The target is a protein from Bacteriovoracales annotated as containing a shikimate dehydrogenase substrate-binding N-terminal domain, and the sequence used may be just one domain of it.

Target sequence: MLKLGLLGKDIQHSKSPQIYDELYSGQVEYSLLDVSSEDKIPCLKDIFKTLQGLSITAPYKKHFLNDVILEESVRKIGAINCIKFDGTQFYGTNTDFLAAKEIILNNSYHKKDIVMLGDGAMTDMFKVLFEELNISYHQFSRRKDGDLNAVKYEQYVELDNLLIINCCARQFQFNLSLSTKSIFWDMNYSHPFHHSFLSNKLTYIDGSELLYLQAVAAKKFWNFTL

Starting design, an 83-residue minibinder: MSIEEVMEALLDIYQKLVEQYPSLKAELEAIYEKFKARIKERGGDYTEAELADLLSEFYNALMAVVDASGGGDDDDDDSDGRR

Computed backbone of the complex, before any changes:
Amino acid sequence: MLKLGLLGKDIQHSKSPQIYDELYSGQVEYSLLDVSSEDKIPCLKDIFKTLQGLSITAPYKKHFLNDVILEESVRKIGAINCIKFDGTQFYGTNTDFLAAKEIILNNSYHKKDIVMLGDGAMTDMFKVLFEELNISYHQFSRRKDGDLNAVKYEQYVELDNLLIINCCARQFQFNLSLSTKSIFWDMNYSHPFHHSFLSNKLTYIDGSELLYLQAVAAKKFWNFTL
Amino acid sequence: MSIEEVMEALLDIYQKLVEQYPSLKAELEAIYEKFKARIKERGGDYTEAELADLLSEFYNALMAVVDASGGGDDDDDDSDGRR
């Protein structure tokens, strides 16, 4: 029985337990480390007394950056979502980076006119990825640009070739009608407003594929023998 | 948009949020019934702008319940969609 867990804040509704249950054919005991503040996060040695693999979600993806061995690309991102322990050292990675790269290349999204919405950890990950792949993009955020529904996207991009990557939190509501060929790739996997409102105004893609593929990448990273 | 189409949009948002937060069903349902009654009392078709405003107000009301229960974090340091 593998002992895996997710560290985050307000994570009781996470779909990770179900995803890893499927990936490991029910041979996993999945724990939610729902921690209300950063100062209450246990150290890695204590966490790994009971867990064999750790996933990390918002807002704690930066907490352990200096406690793990990282590859250079992951260090550039400045956020980790996955930690393993080999008996001697802790290693960290970003499985969203790995999964996002796969999705972009498999769907030829690198050939699109890309707009990122947001200014957080997911956008930091995409910036490193786009630099690595030599992909140009526009970025807008609520902090910098105010109402993102007031932006005139057609002044920046061709709407029939547009890919919007929405990294904004669930409270943000994108409500524009664009081209039906415009792709809105939501990092939120179950955004009720976007799914209902946007499905006939553009091509809407939720974050479910990314969520699943990052878990597949985590399984490869942990590399458990069952 | 017809009243029937507006009602379908409300229902879809409500059902998806109840699926994600089943322990909040009673509170979310109260908000859903309030908005249904409001739409029926108004009558008539909605413009696209009126629908956007209505659905935004509705979603914000539902999310206020979720946030009060300790649900999702909302700043521009965005969630990674793992919830």
């Amino acid at each position: 029985m593998l002992k895996l867990g997710l560290l985050g804040k307000d994570i009781q509704h996470s779909k990770s337990p179900q995803i890893y249950d499927e990936l490991y054919s029910g041979q996993v005991e999945y724990s939610l480390l729902d921690v209300s503040s950063e100062d209450k996060i246990p150290c890695l040695k204590d966490i790994f007394k009971t867990l064999q693999g750790l996933s990390i979600t918002a807002p704690y993806k930066k907490h352990f950056l200096n406690d793990v061995i990282l590859e250079e690309s992951v260090r550039k991102i400045g956020a980790i979502n996955c930690i393993k322990f080999d008996g001697t050292q802790f290693y960290g990675t970003n499985t969203d980076f790995l999964a996002a790269k796969e999705i972009i290349l498999n769907n030829s999204y690198h050939k699109k006119d890309i707009v990122m919405l947001g200014d957080g950890a997911m956008t930091d990950m995409f910036k490193v990825l786009f630099e690595e792949l030599n992909i140009s993009y526009h970025q807008f955020s609520r902090r910098k640009d105010g109402d993102l529904n007031a932006v005139k996207y057609e002044q920046y991009v061709e709407l029939d070739n547009l890919l919007i990557i929405n990294c904004c939190a669930r409270q943000f509501q994108f409500n524009l009608s664009l081209s039906t060929k415009s792709i809105f790739w939501d990092m939120n996997y179950s955004h009720p407003f976007h799914h209902s409102f946007l499905s006939n105004k553009l091509t809407y893609i939720d974050g479910s594929e990314l969520l699943y593929l990052q878990a597949v990448a985590a399984k490869k990273f942990w590399n458990f023998t069952l | 948009m017809s009243i029937e189409e507006v009602m379908e949009a409300l229902l879809d948002i409500y059902q998806k949020l109840v699926e994600q937060y089943p322990s909040l069903k009673a509170e979310l349902e109260a908000i859903y019934e309030k908005f249904k009654a409001r739409i029926k009392e108004r009558g008539g078709d909605y413009t696209e702008a009126e629908l956007a405003d209505l659905l935004s107000e509705f979603y914000n009301a539902l999310m206020a319940v979720v946030d009060a229960s300790g649900g999702g974090d909302d700043d521009d340091d965005d969630s990674d969609g793992r919830r």

The site had two parts. The binder's first and third helices lay against a largely hydrophobic patch formed by the target's Pro192, Phe193 and Phe197, edged by Arg170, Gln171 and Gln173. Its aspartate-rich tail ran through a more polar region containing the target's Thr57, Lys61, Arg142 and Arg143. Every structure and binding outcome here came from computation, not from experiment.

## Mutant 1

With D78V, the design ranked far lower than the start, and no reliable complex was predicted. The binder's Asp78, in the tail, had rested against the target's Ala169. Valine replaced a charged, hydrogen-bonding side chain with a branched hydrophobic one, though that lone contact hardly explained so large a drop.

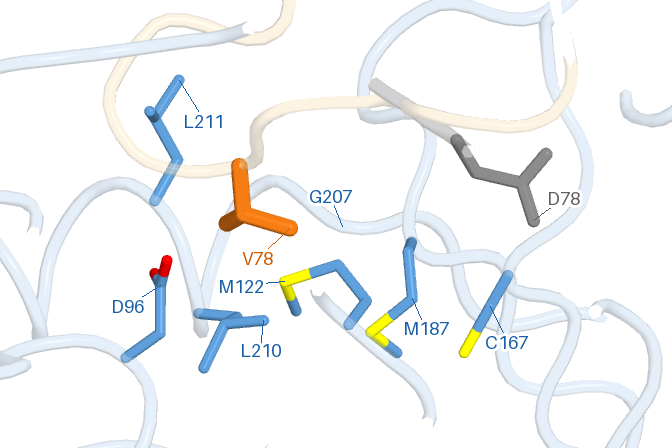
D78V is overlaid on the earlier pose near the target's Met122, Cys167 and Met187, with the old side chain gray, the new one orange and target residues blue. Throughout, dashed lines are the polar contacts of just the one model drawn; the discussion ignores those that don't recur across predictions.

## Mutant 2

L17Y badly underperformed the start in silico. Leu17, in the binder's first helix, had made a hydrophobic contact with the target's Pro192. The mutant could not be placed with confidence, perhaps because tyrosine's longer, rigid ring did not fit where leucine had.

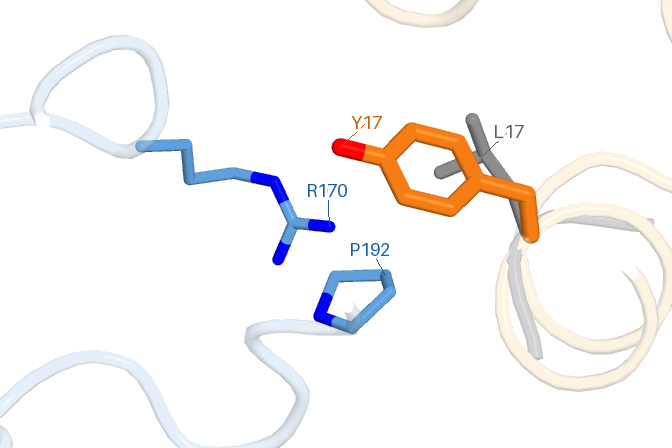
L17Y is overlaid on the earlier pose beside the target's Arg170 and Pro192.

## Mutant 3

D78W was far inferior to the start by the score and yielded no dependable binding model. A large aromatic ring served no better than valine where the binder's aspartate had met the target's Ala169, suggesting that hydrophobic surface of either size was a poor substitute.

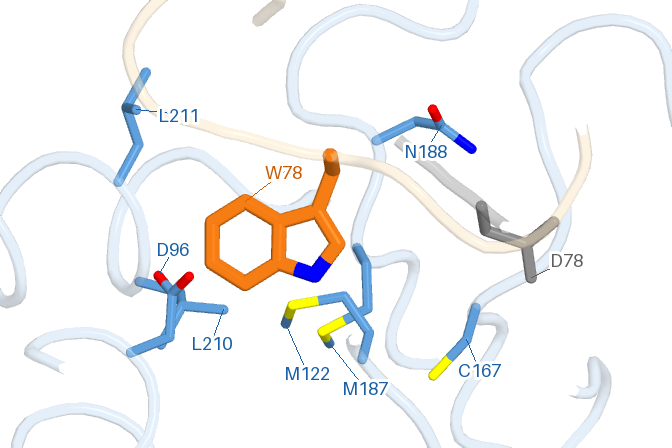
D78W is overlaid on the earlier pose among the target's Met122, Met187, Asn188 and Leu210.

## Mutant 4

Together, N60S, D74V, D76Y and R82W outperformed the start in silico, giving a new best design so far. Ser60, in the binder's third helix, kept asparagine's hydrogen bond to the target's Gln173, and Val74 in the tail stayed against the target's Gln171. Tyr76 gave up aspartate's salt bridge and hydrogen bond to the target's Arg142, but lay against that residue and Gln171 and bonded backbone to backbone with Ala169. Trp82 only grazed the target, losing arginine's hydrogen bonds to Ser55 and Gln214.

Elsewhere, the binder's Asp75 gained a salt bridge to the target's Arg143, while some contact with Phe193 and Phe197 was lost. A better-seated tail may explain the gain, but no single edit could be credited.

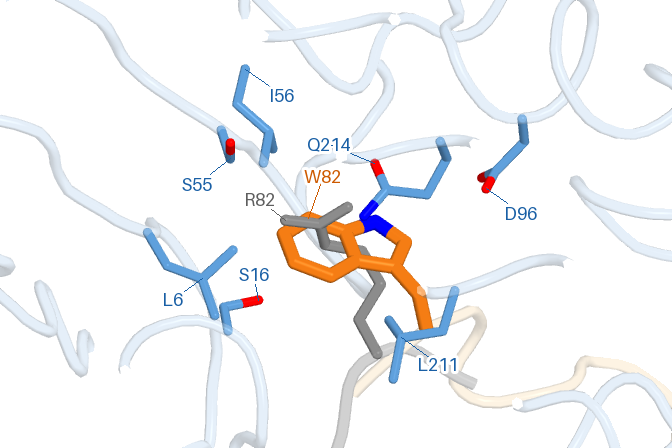
R82W is shown with the target's Ser16, Ser55, Leu211 and Gln214.

## Mutant 5

The combination of A9D, S56A, Y76R and D80N ranked far below the best design so far, with no trustworthy placement on the target. The binder's Ala9 had only brushed the target's Ser196, but the other residues were more engaged. Alanine lacked the hydroxyl that Ser56 had offered the target's Gln173, arginine at 76 brought positive charge where tyrosine had met the target's Arg142, and asparagine at 80 could not keep a salt bridge to the target's Arg170. Any of these might have contributed.

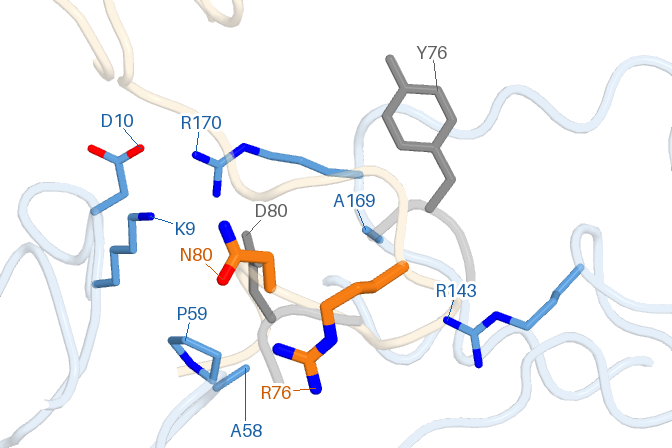
Y76R and D80N are shown with target residues including Arg143, Ala169 and Arg170.

## Mutant 6

I13L, K16L, S56Y and D78I made a mutant that was far inferior by the score, and its position on the target was uncertain. The binder's Ile13 and Lys16 had both touched the target's Pro192, Ser56 had hydrogen-bonded to its Gln173, and Asp78 had by now settled against its Gly120, bonding to the Ala121 backbone. Isoleucine's side chain could not make that bond, although the other edits may also have hurt.

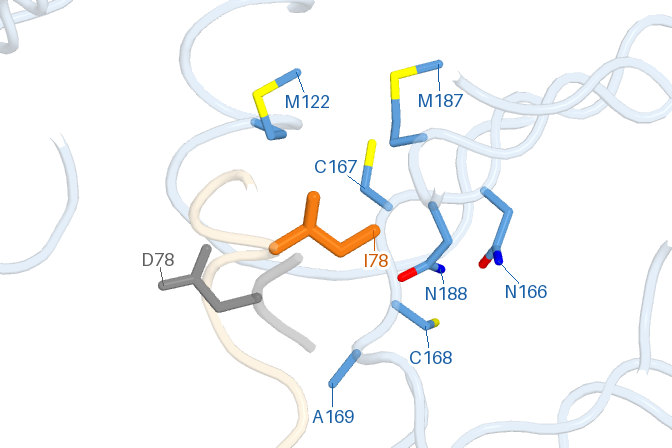
D78I is shown with the target's Met122, Cys167, Met187 and Asn188.

## Mutant 7

S56Q ranked higher and joined the edits of mutant 4 in the best design so far. The binder's Ser56, in the third helix, had reached only the target's Gln173. Glutamine kept the backbone hydrogen bond to that residue, added a bond to the target's Asn175 and lay against its Phe193 and Phe197. Its length and polar tip probably suited this border between aromatic and polar surface, outweighing hydrogen bonds lost elsewhere to the target's Ser196 and Asn188.

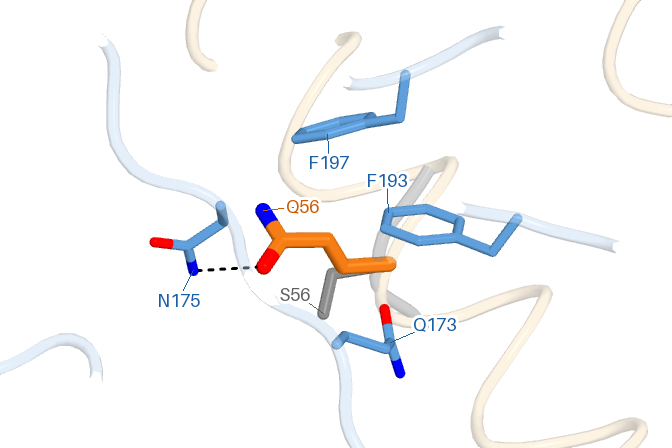
S56Q is shown with the target's Gln173, Asn175, Phe193 and Phe197.

## Mutant 8

G70S with W82R ranked about level with the best design so far and was not kept. At the end of the binder's third helix, Ser70 lost glycine's backbone hydrogen bond to the target's Lys9. Trp82 had been lying against the target's His13, Arg170 and Tyr189; arginine instead bonded to the backbone of Lys9 and Asp10, at the price of sitting near the like-charged Arg170. Gains and losses may have cancelled.

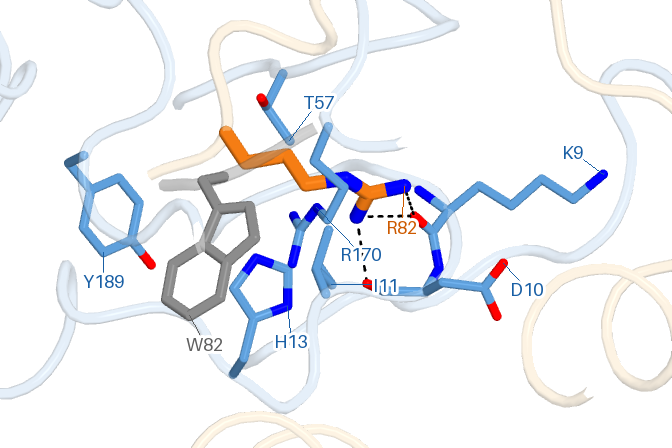
W82R is shown with the target's Lys9, Asp10, His13, Arg170 and Tyr189.

## Mutant 9

On its own, I13L underperformed heavily in silico, leaving no credible model of the complex. The binder's Ile13 had touched the target's Pro192. Leucine is about as large and as hydrophobic but branches farther from the backbone, so side-chain shape probably mattered. This edit might also have been enough to account for mutant 6.

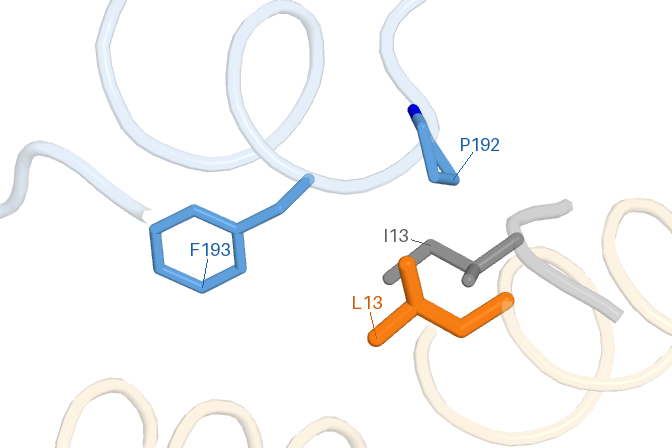
I13L is shown beside the target's Pro192 and Phe193.

## Mutant 10

S79V and G81D proved superior by the score, and both entered the best design so far. In the binder's tail, Ser79 had contacted the target's Cys167 and Cys168. Valine kept the backbone pairing with Cys167 and, in place of serine's side-chain hydrogen bond, nestled against the target's Met122, Met187 and Asn188. The binder's Gly81 had made only glancing contacts, whereas aspartate formed a salt bridge with the target's Lys61 and a backbone hydrogen bond to Thr57, despite the like-charged Asp96 nearby. Both changes made chemical sense, but neither was tested alone.

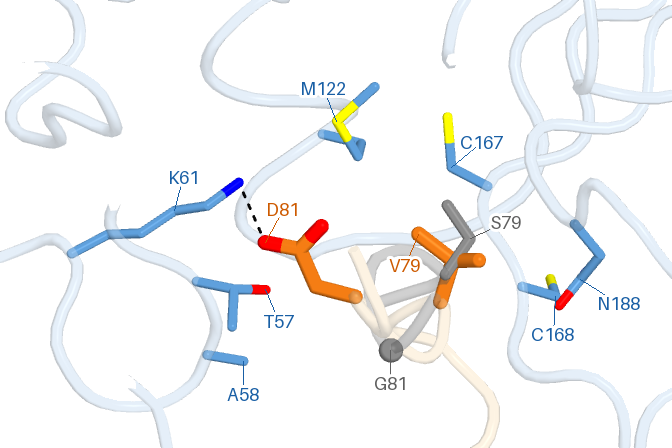
S79V and G81D are shown with the target's Thr57, Lys61, Met122, Cys167 and Asn188.

## Mutant 11

Pairing D12E with W82R left the ranking essentially unchanged, so neither was carried forward. The binder's Asp12, in the first helix, had no lasting contact, and glutamate merely skimmed the target's Ser196. Arg82 kept tryptophan's backbone hydrogen bond to the target's Tyr189, trading contacts with Asp10 and His13 for Lys9, Ile11 and Ala58. As in mutant 8, this position seemed to accept either residue.

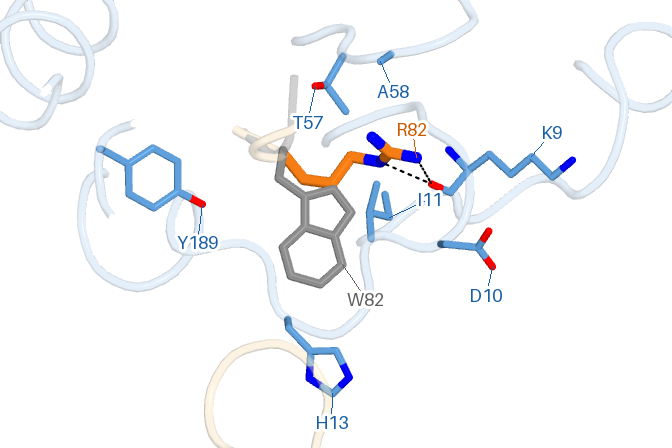
W82R is shown with the target's Lys9, Ile11, His13, Ala58 and Tyr189.

## Mutant 12

G44A plus D78V ranked lower than the best design so far. The binder's loop position 44 did not consistently touch the target in either form. Val78 left aspartate's place at the target's Gly120 and Ala121 for Asn188, and the binder sat differently: its Asp75 lost the target's Arg143, and its Tyr76 lost Arg142 and Ala169. Given mutant 1, D78V was the likelier cause.

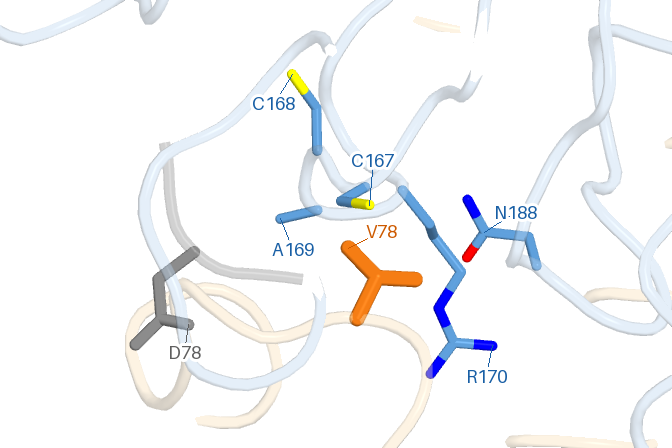
D78V is shown near the target's Cys167, Ala169 and Asn188, with the old binder overlaid on the new pose.

## Mutant 13

By the score, D77A with D78E was far inferior. The binder's Asp77 had been deeply engaged with the target, touching Gly118, Asp119 and Ser141, bonding to the backbone of Arg142 and Arg143, and forming a salt bridge with Arg143. In the rearranged complex, Ala77 made only a backbone hydrogen bond to the target's Thr57, while Glu78 had moved to its Ser16 and Gln214. Keeping a negative charge at 78 did not hold the tail in place, although the two edits' effects could not be separated.

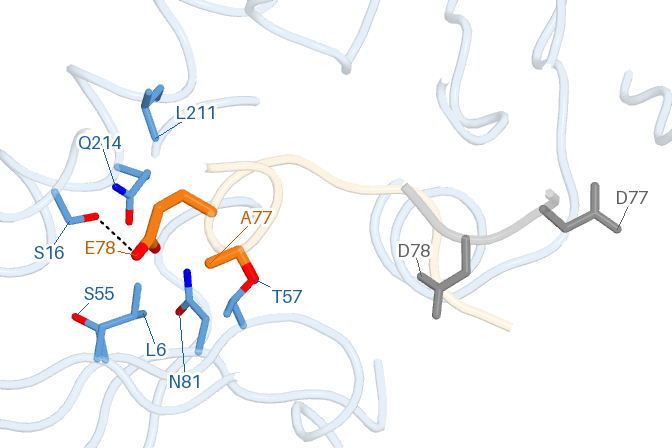
D77A and D78E are shown near the target's Ser16, Thr57 and Gln214, with the old binder overlaid on the new pose.

## Mutant 14

D78M ranked far lower. As valine had, methionine abandoned the target's Gly120 and Ala121 for Asn188, and the binder's Asp75 and Tyr76 lost the same partners as the binding geometry changed. Even a flexible, unbranched replacement did not serve, suggesting that aspartate's short reach and bond to the target's backbone helped align the tail.

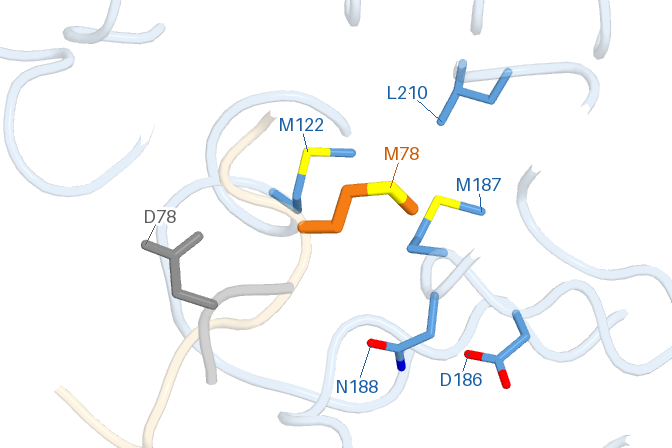
D78M is shown near the target's Met122, Met187 and Asn188, with the old binder overlaid on the new pose.

## Mutant 15

Combining Q20A, L55V, Y59W and D75T produced a mutant that greatly underperformed in silico and could not be reliably positioned. The binder's Gln20 had hydrogen-bonded to the target's Arg170 and Ser190, and its Leu55 had touched Phe197. The binder's Tyr59 had bonded to the target's Arg170 backbone while lying against Gln173, His191, Pro192 and Phe193, and its Asp75 had paired with Arg143. The edits removed an amide, shortened a hydrophobic side chain, enlarged a well-surrounded ring and deleted a charge, so the cause remained open.

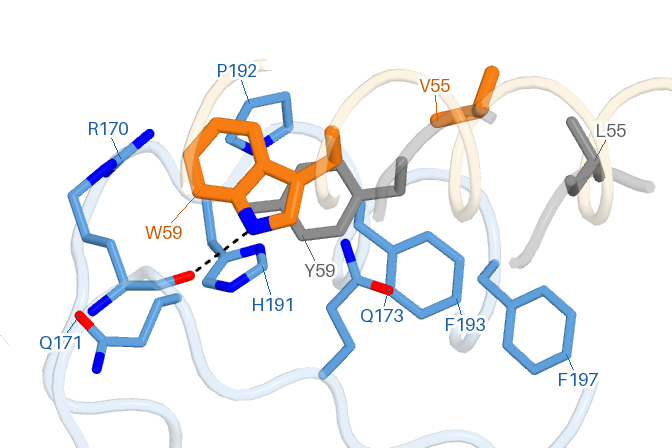
Y59W and L55V are shown with the target's Arg170, Pro192, Phe193 and Phe197.

## Mutant 16

I13V, Q20F, V74R and W82F together ranked far lower. The binder's shorter Val13 still met the target's Pro192 but no longer Phe193. Its Phe20 touched the target's His13, Arg170, Ser190 and Pro192 without glutamine's hydrogen bonds. Arginine at 74 exchanged valine's contact with the target's Gln171 for a place near the like-charged Arg170, and phenylalanine at 82 lost tryptophan's hold on the target's Asp10 and His13. Each was a plausible cost, though none was isolated.

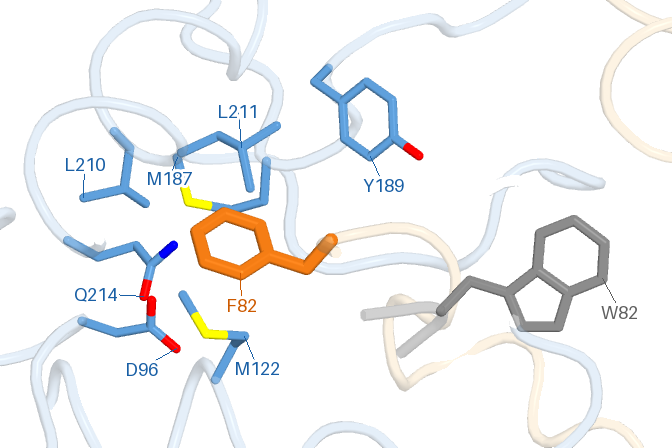
W82F is shown near the target's Tyr189, Leu211 and Gln214, with the old binder overlaid on the new pose.

## What the predictions favor

The best design overall was mutant 10, carrying S56Q, N60S, D74V, D76Y, S79V, G81D and R82W. It ranked far higher than the start, with a confidently predicted interface.

Final sequence: MSIEEVMEALLDIYQKLVEQYPSLKAELEAIYEKFKARIKERGGDYTEAELADLLQEFYSALMAVVDASGGGDVDYDDVDDWR

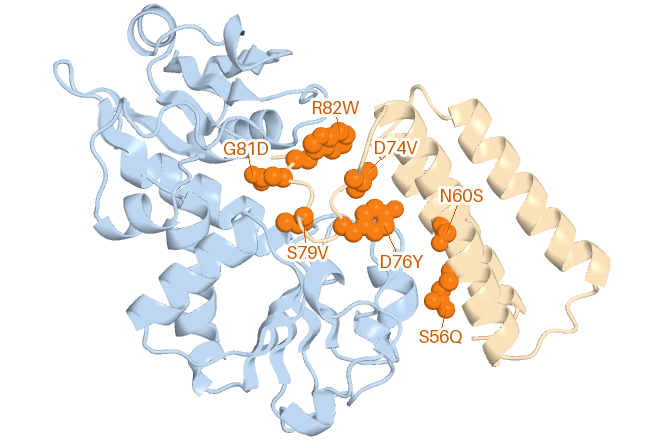
The whole final complex is shown with the target pale blue, the binder pale orange and side chains that differ from the start as orange spheres.

On the helices, the predictions favored closely fitted side chains over the target's Pro192, Phe193 and Phe197: the binder's Ile13, Leu17, Leu55 and Tyr59. Even leucine at 13 or tyrosine at 17 was heavily penalized. The polar rim suited hydrogen-bonding binder residues, with Gln20 at the target's Arg170 and Ser190, Ser60 at Gln173, and above all Gln56, which spanned Asn175 and the aromatic patch and was the only edit to help alone.

In the tail, the favored pattern placed the binder's Asp75 and Asp77 at the target's Arg143, Asp80 at Arg170 and Asp81 at Lys61. Between them, the binder's Tyr76 lay along the target's Arg142, and its small hydrophobic Val79 sat against Met122 and Met187. Support for most of these came from contacts and combined edits. Binder position 82 accepted tryptophan or arginine. The clearest preference was for the binder's short, polar Asp78 beside the target's Gly120 and Ala121, since every mutant that replaced it ranked lower. The predictions argued against hydrophobic residues there and, more tentatively, against stripping the neighboring acids or putting arginine at binder positions 74 and 76, beside the target's own arginines.